Engineer: How does a helical binder grip a face made largely of strands, where hydrophobic patches lie among charged and polar side chains? That is the problem posed by our target, a DUF3168 domain-containing protein from Rhodobacterales.

Target: MDKGPALALQVAVIAALRADLSISELVADRIYDEPPEGAKFPYVRLGAIEPFPQRTSSTDGVRLMFGIEAHSRPIAGRVEATRINEAVIALLGGRTQALSLEGHRMVSLEWMTQTTGRETDGKSYLGITAFQALIEPSGS

Starting minibinder: SRIARELDALEEQYKALLDRVMQSDIGGGEEELAAKERKLQELDAAYQAGAGRMSRAEQADLENKIDRNKFFYKLTKRELTKKLAAARQ

The predicted pose of the binder on its target:
Amino acid sequence: MDKGPALALQVAVIAALRADLSISELVADRIYDEPPEGAKFPYVRLGAIEPFPQRTSSTDGVRLMFGIEAHSRPIAGRVEATRINEAVIALLGGRTQALSLEGHRMVSLEWMTQTTGRETDGKSYLGITAFQALIEPSGS
Amino acid sequence: SRIARELDALEEQYKALLDRVMQSDIGGGEEELAAKERKLQELDAAYQAGAGRMSRAEQADLENKIDRNKFFYKLTKRELTKKLAAARQ
Repeated sequence: MDKGPALALQVAVIAALRADLSISELVADRIYDEPPEGAKFPYVRLGAIEPFPQRTSSTDGVRLMFGIEAHSRPIAGRVEATRINEAVIALLGGRTQALSLEGHRMVSLEWMTQTTGRETDGKSYLGITAFQALIEPSGS
Repeated sequence: SRIARELDALEEQYKALLDRVMQSDIGGGEEELAAKERKLQELDAAYQAGAGRMSRAEQADLENKIDRNKFFYKLTKRELTKKLAAARQ
């Protein structure tokens, strides 16, 4: 059974984040889809990948939106979350070849926005960068 | 003892400050969610009002804008839900 485009995207995004030196310098290997209980800060989490209707002339493509979460502690605070956000944007923004998709081709990859905000524990920050991807099956 | 009472008072003041910060943060999230809902209503109204008069490219642009705002609405709602759950503990 071939991987669907969302799973292919998830695998590719995590692999790209783990391979990037700027991100590794900020978070080491702490890149998760599901962080362990008590995960050390800072860390990066891949948020849910949401499908949206394809509205271009492509007949086989799917449009997906996703967020990358930067989790940081108060001492390094908003600045650390912002730096992680900026590294993620530099890696993924407008760079279709940043991601190697199994069985699929990245048609477009667009940075939509970023945010930072304080978490409810009062002691951590959450940065989010949001992206939109148009993905088609490989095969010509 | 006087020292113990002073420490209790400082702890109570600290907890009250944290509660005010949390409630302000929740209020800001509620306002942001309401603003995004109004934006979606405005975009939907514009889409319906332009039906039959828009080119396919114009229609697709507006549809993409609606979808992007739906995504951000979902994100904002998830964050507010987490804040509300934390406040109830």

Analyst: It has to cover the patches while giving buried polar groups partners. Every structure and outcome here is computed, not measured. Edited positions are the binder's, and the residues they touch are the target's.

Engineer: The start has no reliable pose, so Phe72 in helix 3 has no assignable contacts. Does F72L make a better or worse binder?

Analyst: A better one, as predicted, and it becomes the baseline. Leu72 grazes Met112, Thr113 and Ala130. Losing the rigid ring may let the helix settle.

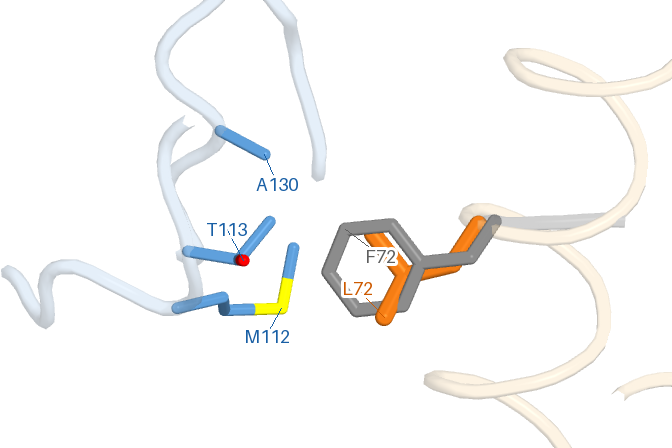
F72L beside target Met112, Thr113 and Ala130, with the old side chain gray, the new one orange and target residues blue. In every panel, a dashed line is a polar contact in that particular model; a bond that most other predictions lack is treated as absent in the text.

Engineer: Leu75 lightly touches Ile128 and Ala130. How would L75V change engagement?

Analyst: Modelled engagement is about the same, so the baseline stands. Val75 packs against Ile128, and binder Leu72 against Thr113. Either aliphatic residue seems adequate.

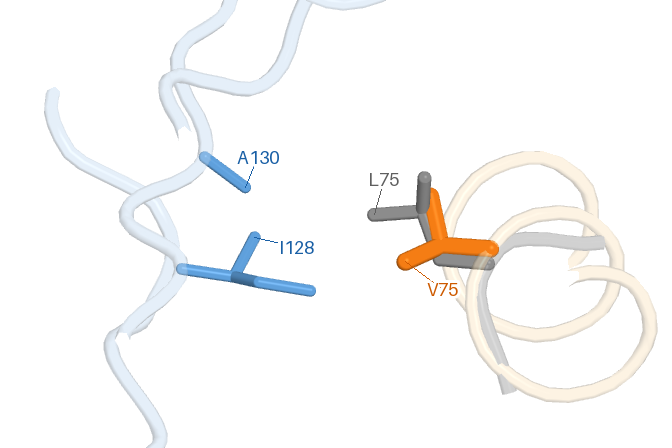
L75V with target Ile128 and Ala130.

Engineer: Ala86 rests on Thr120. Is A86Q likely to hurt?

Analyst: Yes, binding is predicted to weaken, so alanine stays. Gln86 still meets Thr120 and binder Leu72 gains Thr113, but binder Glu79 leaves Ile128. The longer side chain may nudge the helix.

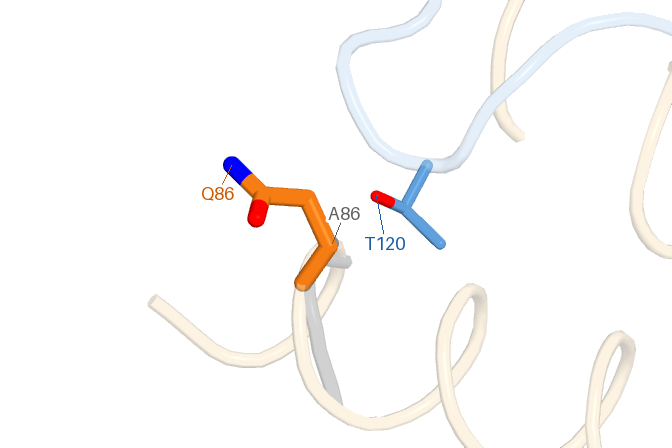
A86Q with target Thr120.

Engineer: Asp67 packs against Phe52 and forms salt bridges with Arg55 and Arg63. What affinity change is expected for D67E?

Analyst: A large predicted decrease, with no dependable pose. The charge is unchanged, so the extra methylene probably misplaces the carboxylate. Aspartate stays.

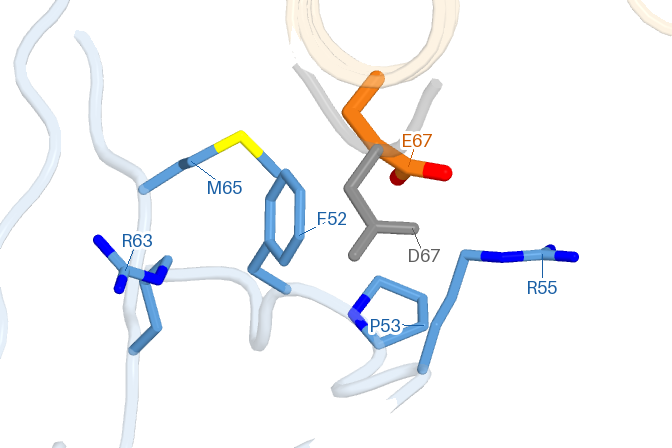
D67E near target Phe52, Arg55 and Arg63.

Engineer: Arg68 pairs with Glu110 and lies against Met112. How does R68T compare with the baseline?

Analyst: It probably underperforms badly, and no clear pose emerges. Threonine presumably lacks both the reach and the charged tip, so arginine remains.

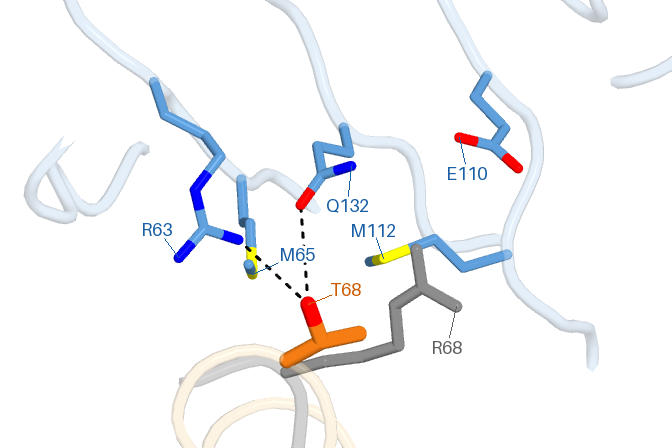
R68T near target Glu110 and Met112.

Engineer: Arg56 brushes Arg55, while Phe71 packs against Glu50, Phe52, Met65, Phe66 and Met112. Do R56Q and F71Y together make a better or worse binder?

Analyst: A better one in the prediction, and both enter the baseline. Gln56 has no lasting contact. Tyr71 keeps the packing and hydrogen-bonds to the Gly67 backbone, while binder Glu79 no longer sits near the like-charged Glu69. The new bond or reduced repulsion could help, but neither edit can be credited alone.

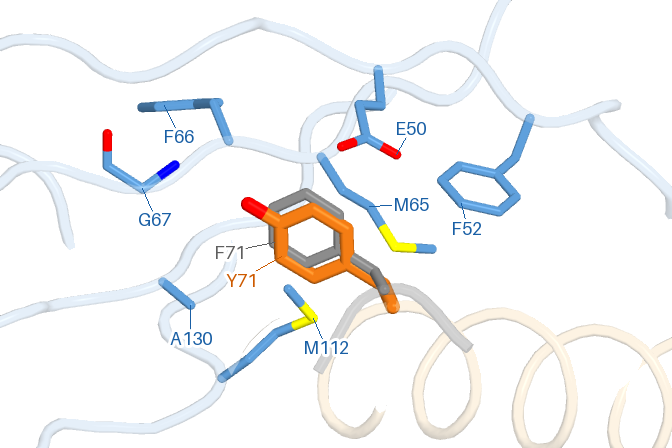
F71Y among target Phe52, Met65, Gly67 and Met112.

Engineer: Tyr71 holds those contacts, and Lys74 forms a salt bridge with Glu50. How would Y71F with K74Y change engagement?

Analyst: Predicted engagement weakens sharply, leaving no settled pose, and neither edit is kept. The pair removes a hydroxyl and a charge while adding bulk, and this step cannot separate those effects.

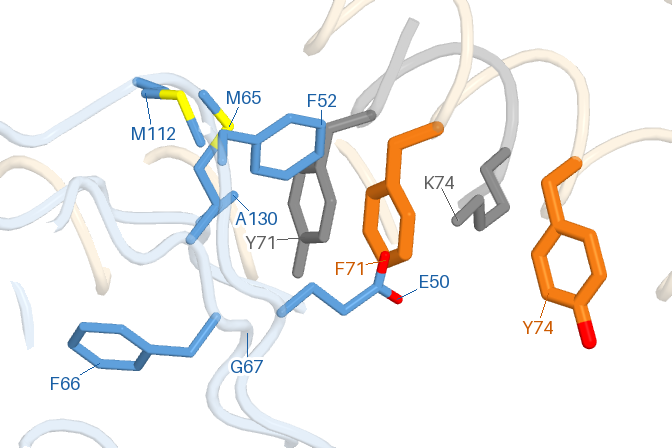
Y71F and K74Y laid onto the earlier pose, near target Glu50, Phe52 and Gly67.

Engineer: Is Y71I, replacing that same ring against Phe52 and the methionines, likely to hurt?

Analyst: Yes, severely by prediction, and the pose becomes uncertain. Branched isoleucine probably cannot cover the patch as a flat ring does. Tyrosine stays.

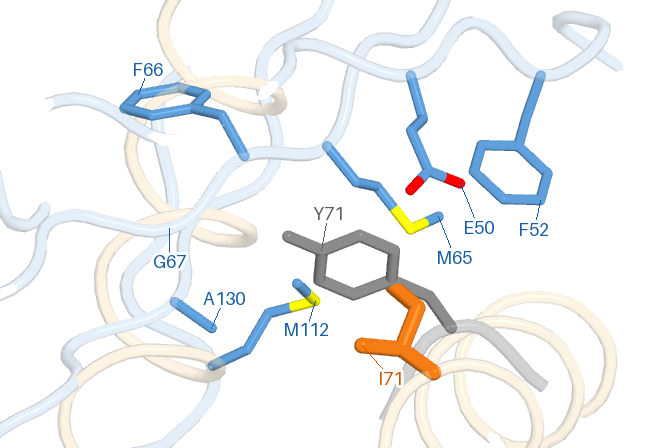
Y71I laid onto the earlier pose, near target Phe52, Met65 and Met112.

Engineer: Gln23 in helix 1 makes no consistent contact. What is the expected affinity change for Q23N?

Analyst: A large computed increase, giving a new baseline with a shifted pose. Asn23 hydrogen-bonds to target Arg78 and the Thr116 backbone. Binder Lys15 gains Met112 and Thr113, and binder Leu18 gains Thr115. In exchange, binder Val21 and Asp25 leave Arg118, and binder Ala60 leaves Arg55. The shorter amide seems to anchor helix 1 along the strand.

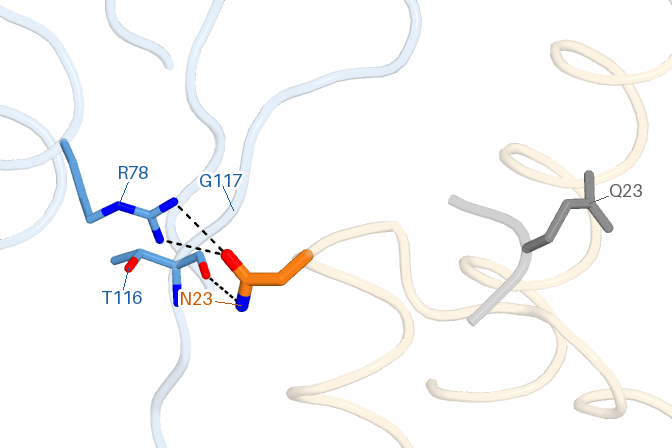
Q23N with target Arg78, Thr116 and Gly117, the old binder laid onto the new pose.

Engineer: Met22 packs against Thr115, Thr116, Gly117, Leu126 and Ile128. How does M22F compare with the baseline?

Analyst: It is predicted to fall far short, so methionine stays. The pose moves and Phe22 only skims Arg118. Binder Ala60 and Asp67 pick up Arg55, but Lys15 and Leu18 lose their partners. The ring probably cannot fit where the flexible chain does.

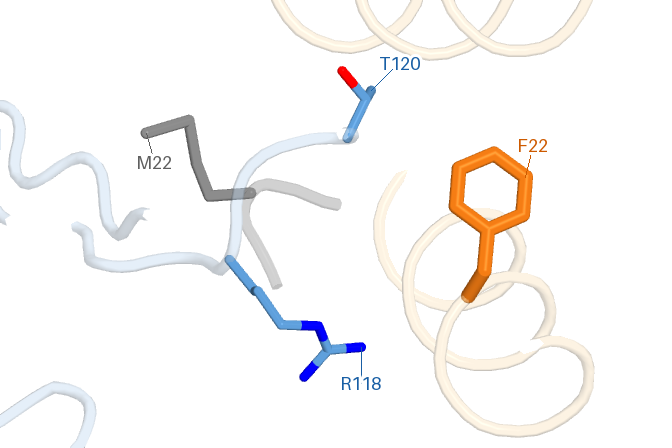
M22F with target Arg118 and Thr120, the old binder laid onto the new pose.

Engineer: Asn64 hydrogen-bonds to Arg63 and Gln132. Does N64Y make a better or worse binder?

Analyst: A much worse one as modelled, with no trustworthy pose, and it is dropped. Tyrosine may be too bulky for this polar spot.

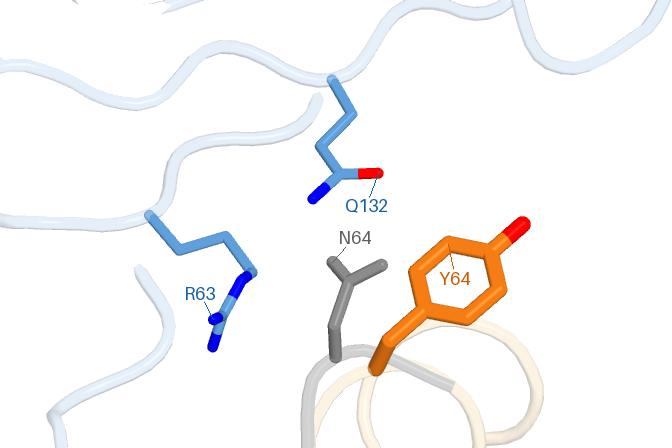
N64Y laid onto the earlier pose, near target Arg63 and Gln132.

Engineer: Leu72 now packs against Met112. How would L72M change engagement?

Analyst: Hardly at all in the prediction, so leucine stays. Met72 reaches both Met112 and Thr113, suggesting that either nonaromatic hydrophobic chain serves.

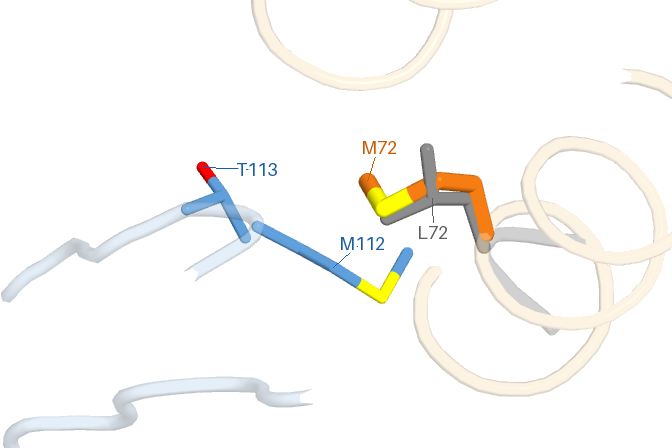
L72M with target Met112 and Thr113.

Engineer: Ile66 just reaches Arg55. Is I66L likely to hurt?

Analyst: No, the interaction probably stays the same, and the baseline holds. Leu66 makes no stable contact, and binder Lys70 comes off Phe52. Both contacts look peripheral.

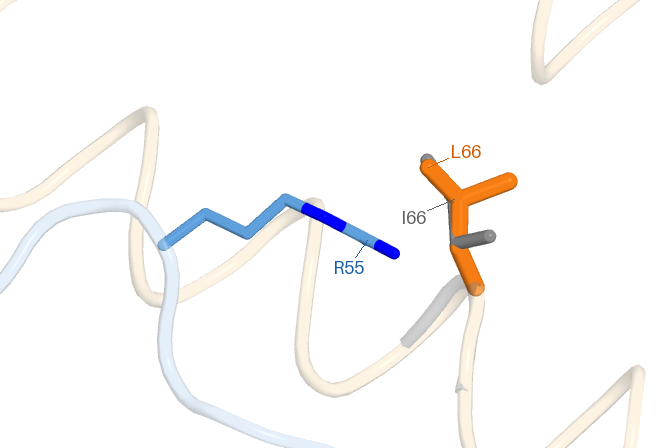
I66L near target Arg55.

Engineer: Arg68 now packs against Met65, Met112 and Gln132, also hydrogen-bonding to the last. Lys83 bonds to the Arg118 backbone and rests on Thr120. What affinity change is expected for R68E with K83S?

Analyst: A steep predicted decrease, with no credible pose, so both are discarded. A carboxylate near target Glu110 could be repelled, and serine may be too short for its loop contacts. Either could be responsible.

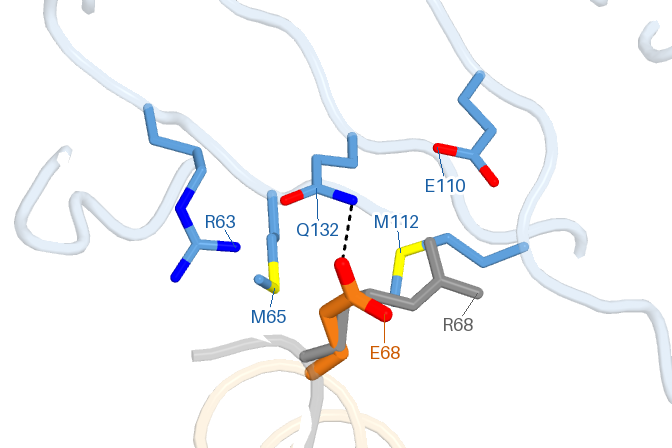
R68E near target Met65, Glu110, Met112 and Gln132.

Engineer: Returning to Asn64 and its bonds with Arg63 and Gln132, how does N64E compare with the baseline?

Analyst: It probably matches it, and asparagine stays. Glu64 packs against both partners and bonds to Gln132, but sits near the like-charged Glu110. Those effects may cancel.

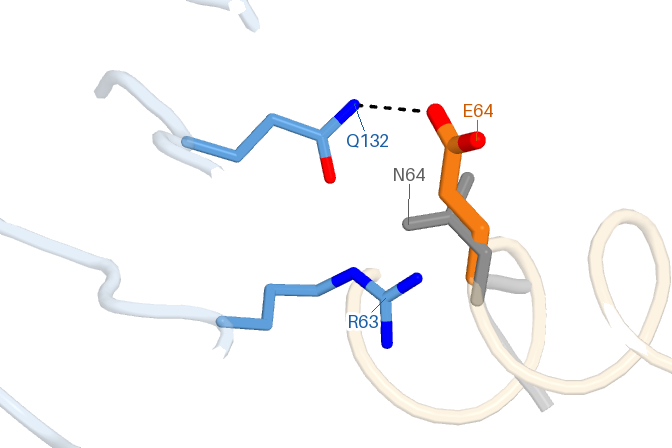
N64E with target Arg63 and Gln132.

Engineer: Asp19 hydrogen-bonds to Thr115. Does D19N make a better or worse binder?

Analyst: Neither; predicted binding is comparable and the baseline is unchanged. Asn19 keeps the bond, so the charge appears unnecessary.

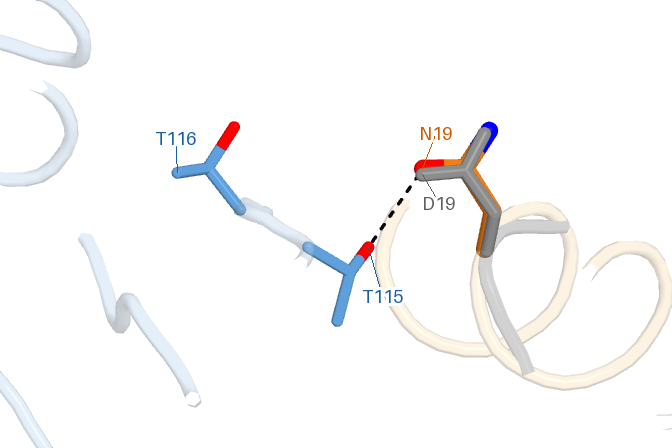
D19N with target Thr115 and Thr116.

Engineer: Lys15 bonds to the Met112 backbone and packs against Thr113. How would K15A change engagement?

Analyst: Computed engagement stays level, and lysine remains. Ala15 only brushes Thr113, and binder Asn64 loses its bond to Arg63. Those bonds seem dispensable.

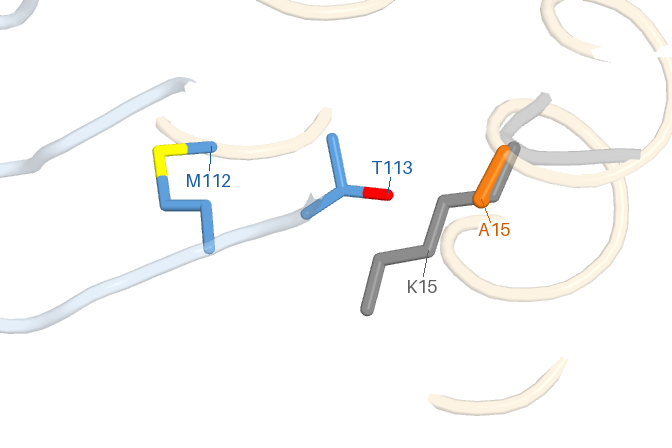
K15A with target Met112 and Thr113.

Engineer: With Lys15 on Met112 and Thr113, and Arg68 on Met65, Met112 and Gln132, is K15L with R68M likely to hurt?

Analyst: Yes, a heavy loss is predicted, and neither is kept. Leu15 packs against Thr113, but Met68 hardly reaches arginine's partners. Binder Asp44 loses its salt bridge with Arg55, and binder Asp67 its packing on Arg63. Since position 15 tolerates alanine, R68M is the likelier cause, though it is not isolated.

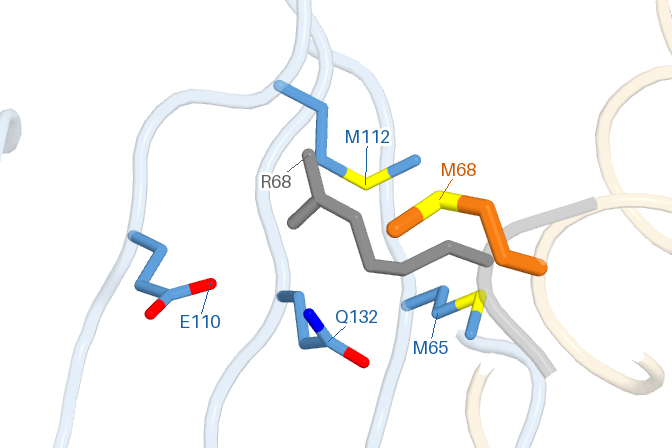
R68M near target Met65, Met112 and Gln132.

Engineer: Tyr71 still covers the patch around Phe52 and bonds to the Gly67 backbone. What is the expected affinity change for Y71F alone?

Analyst: None to speak of in the prediction, so tyrosine stays. Phe71 keeps the packing without the bond, while binder Asp67 stops packing on Arg63. The ring appears to matter more than the hydroxyl. That casts suspicion on K74Y in the earlier pair, although the baseline has since changed.

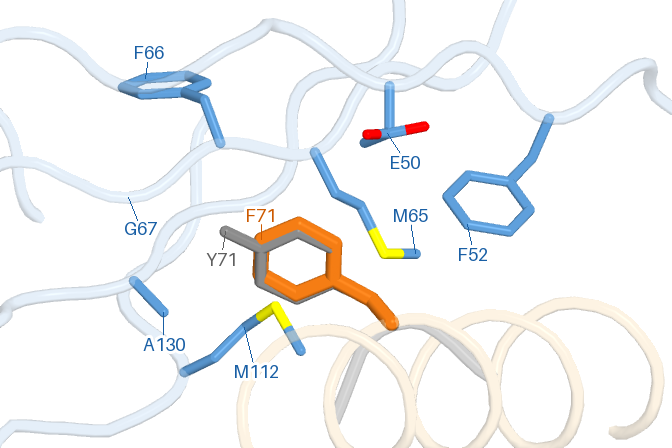
Y71F among target Phe52, Met65, Gly67 and Met112.

Engineer: Which design is best overall?

Analyst: The one carrying Q23N, R56Q, F71Y and F72L. It is predicted to bind far better than the start, with a confidently modelled interface.

Final design: SRIARELDALEEQYKALLDRVMNSDIGGGEEELAAKERKLQELDAAYQAGAGRMSQAEQADLENKIDRNKYLYKLTKRELTKKLAAARQ

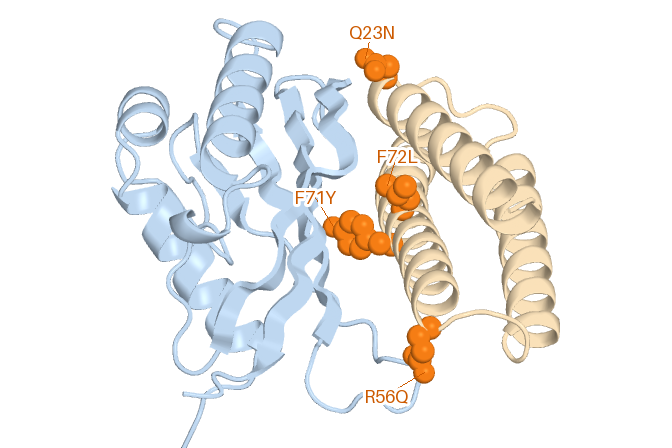
The final complex, with the target pale blue, the binder pale orange and side chains that differ from the start as orange spheres.

Engineer: What does this target want from a binder?

Analyst: On binder helix 3, the predictions favor an aromatic ring at 71 over target Phe52, Met65 and Met112, with leucine or methionine at 72 and leucine or valine at 75. Around that core they favor short, acidic Asp67 by target Arg63, long Arg68 by target Gln132, asparagine or glutamate at 64, and probably Lys74 opposite target Glu50. On helix 1, they favor flexible Met22 against target Leu126 and Ile128, and Asn23 bonding to target Arg78 and the Thr116 backbone.

Binder positions 15, 19 and 66 tolerate the single edits tried. The predictions argue against bulky rings at 22, 64 and 72, isoleucine at 71, lengthening Asp67 or Ala86, and replacing Arg68.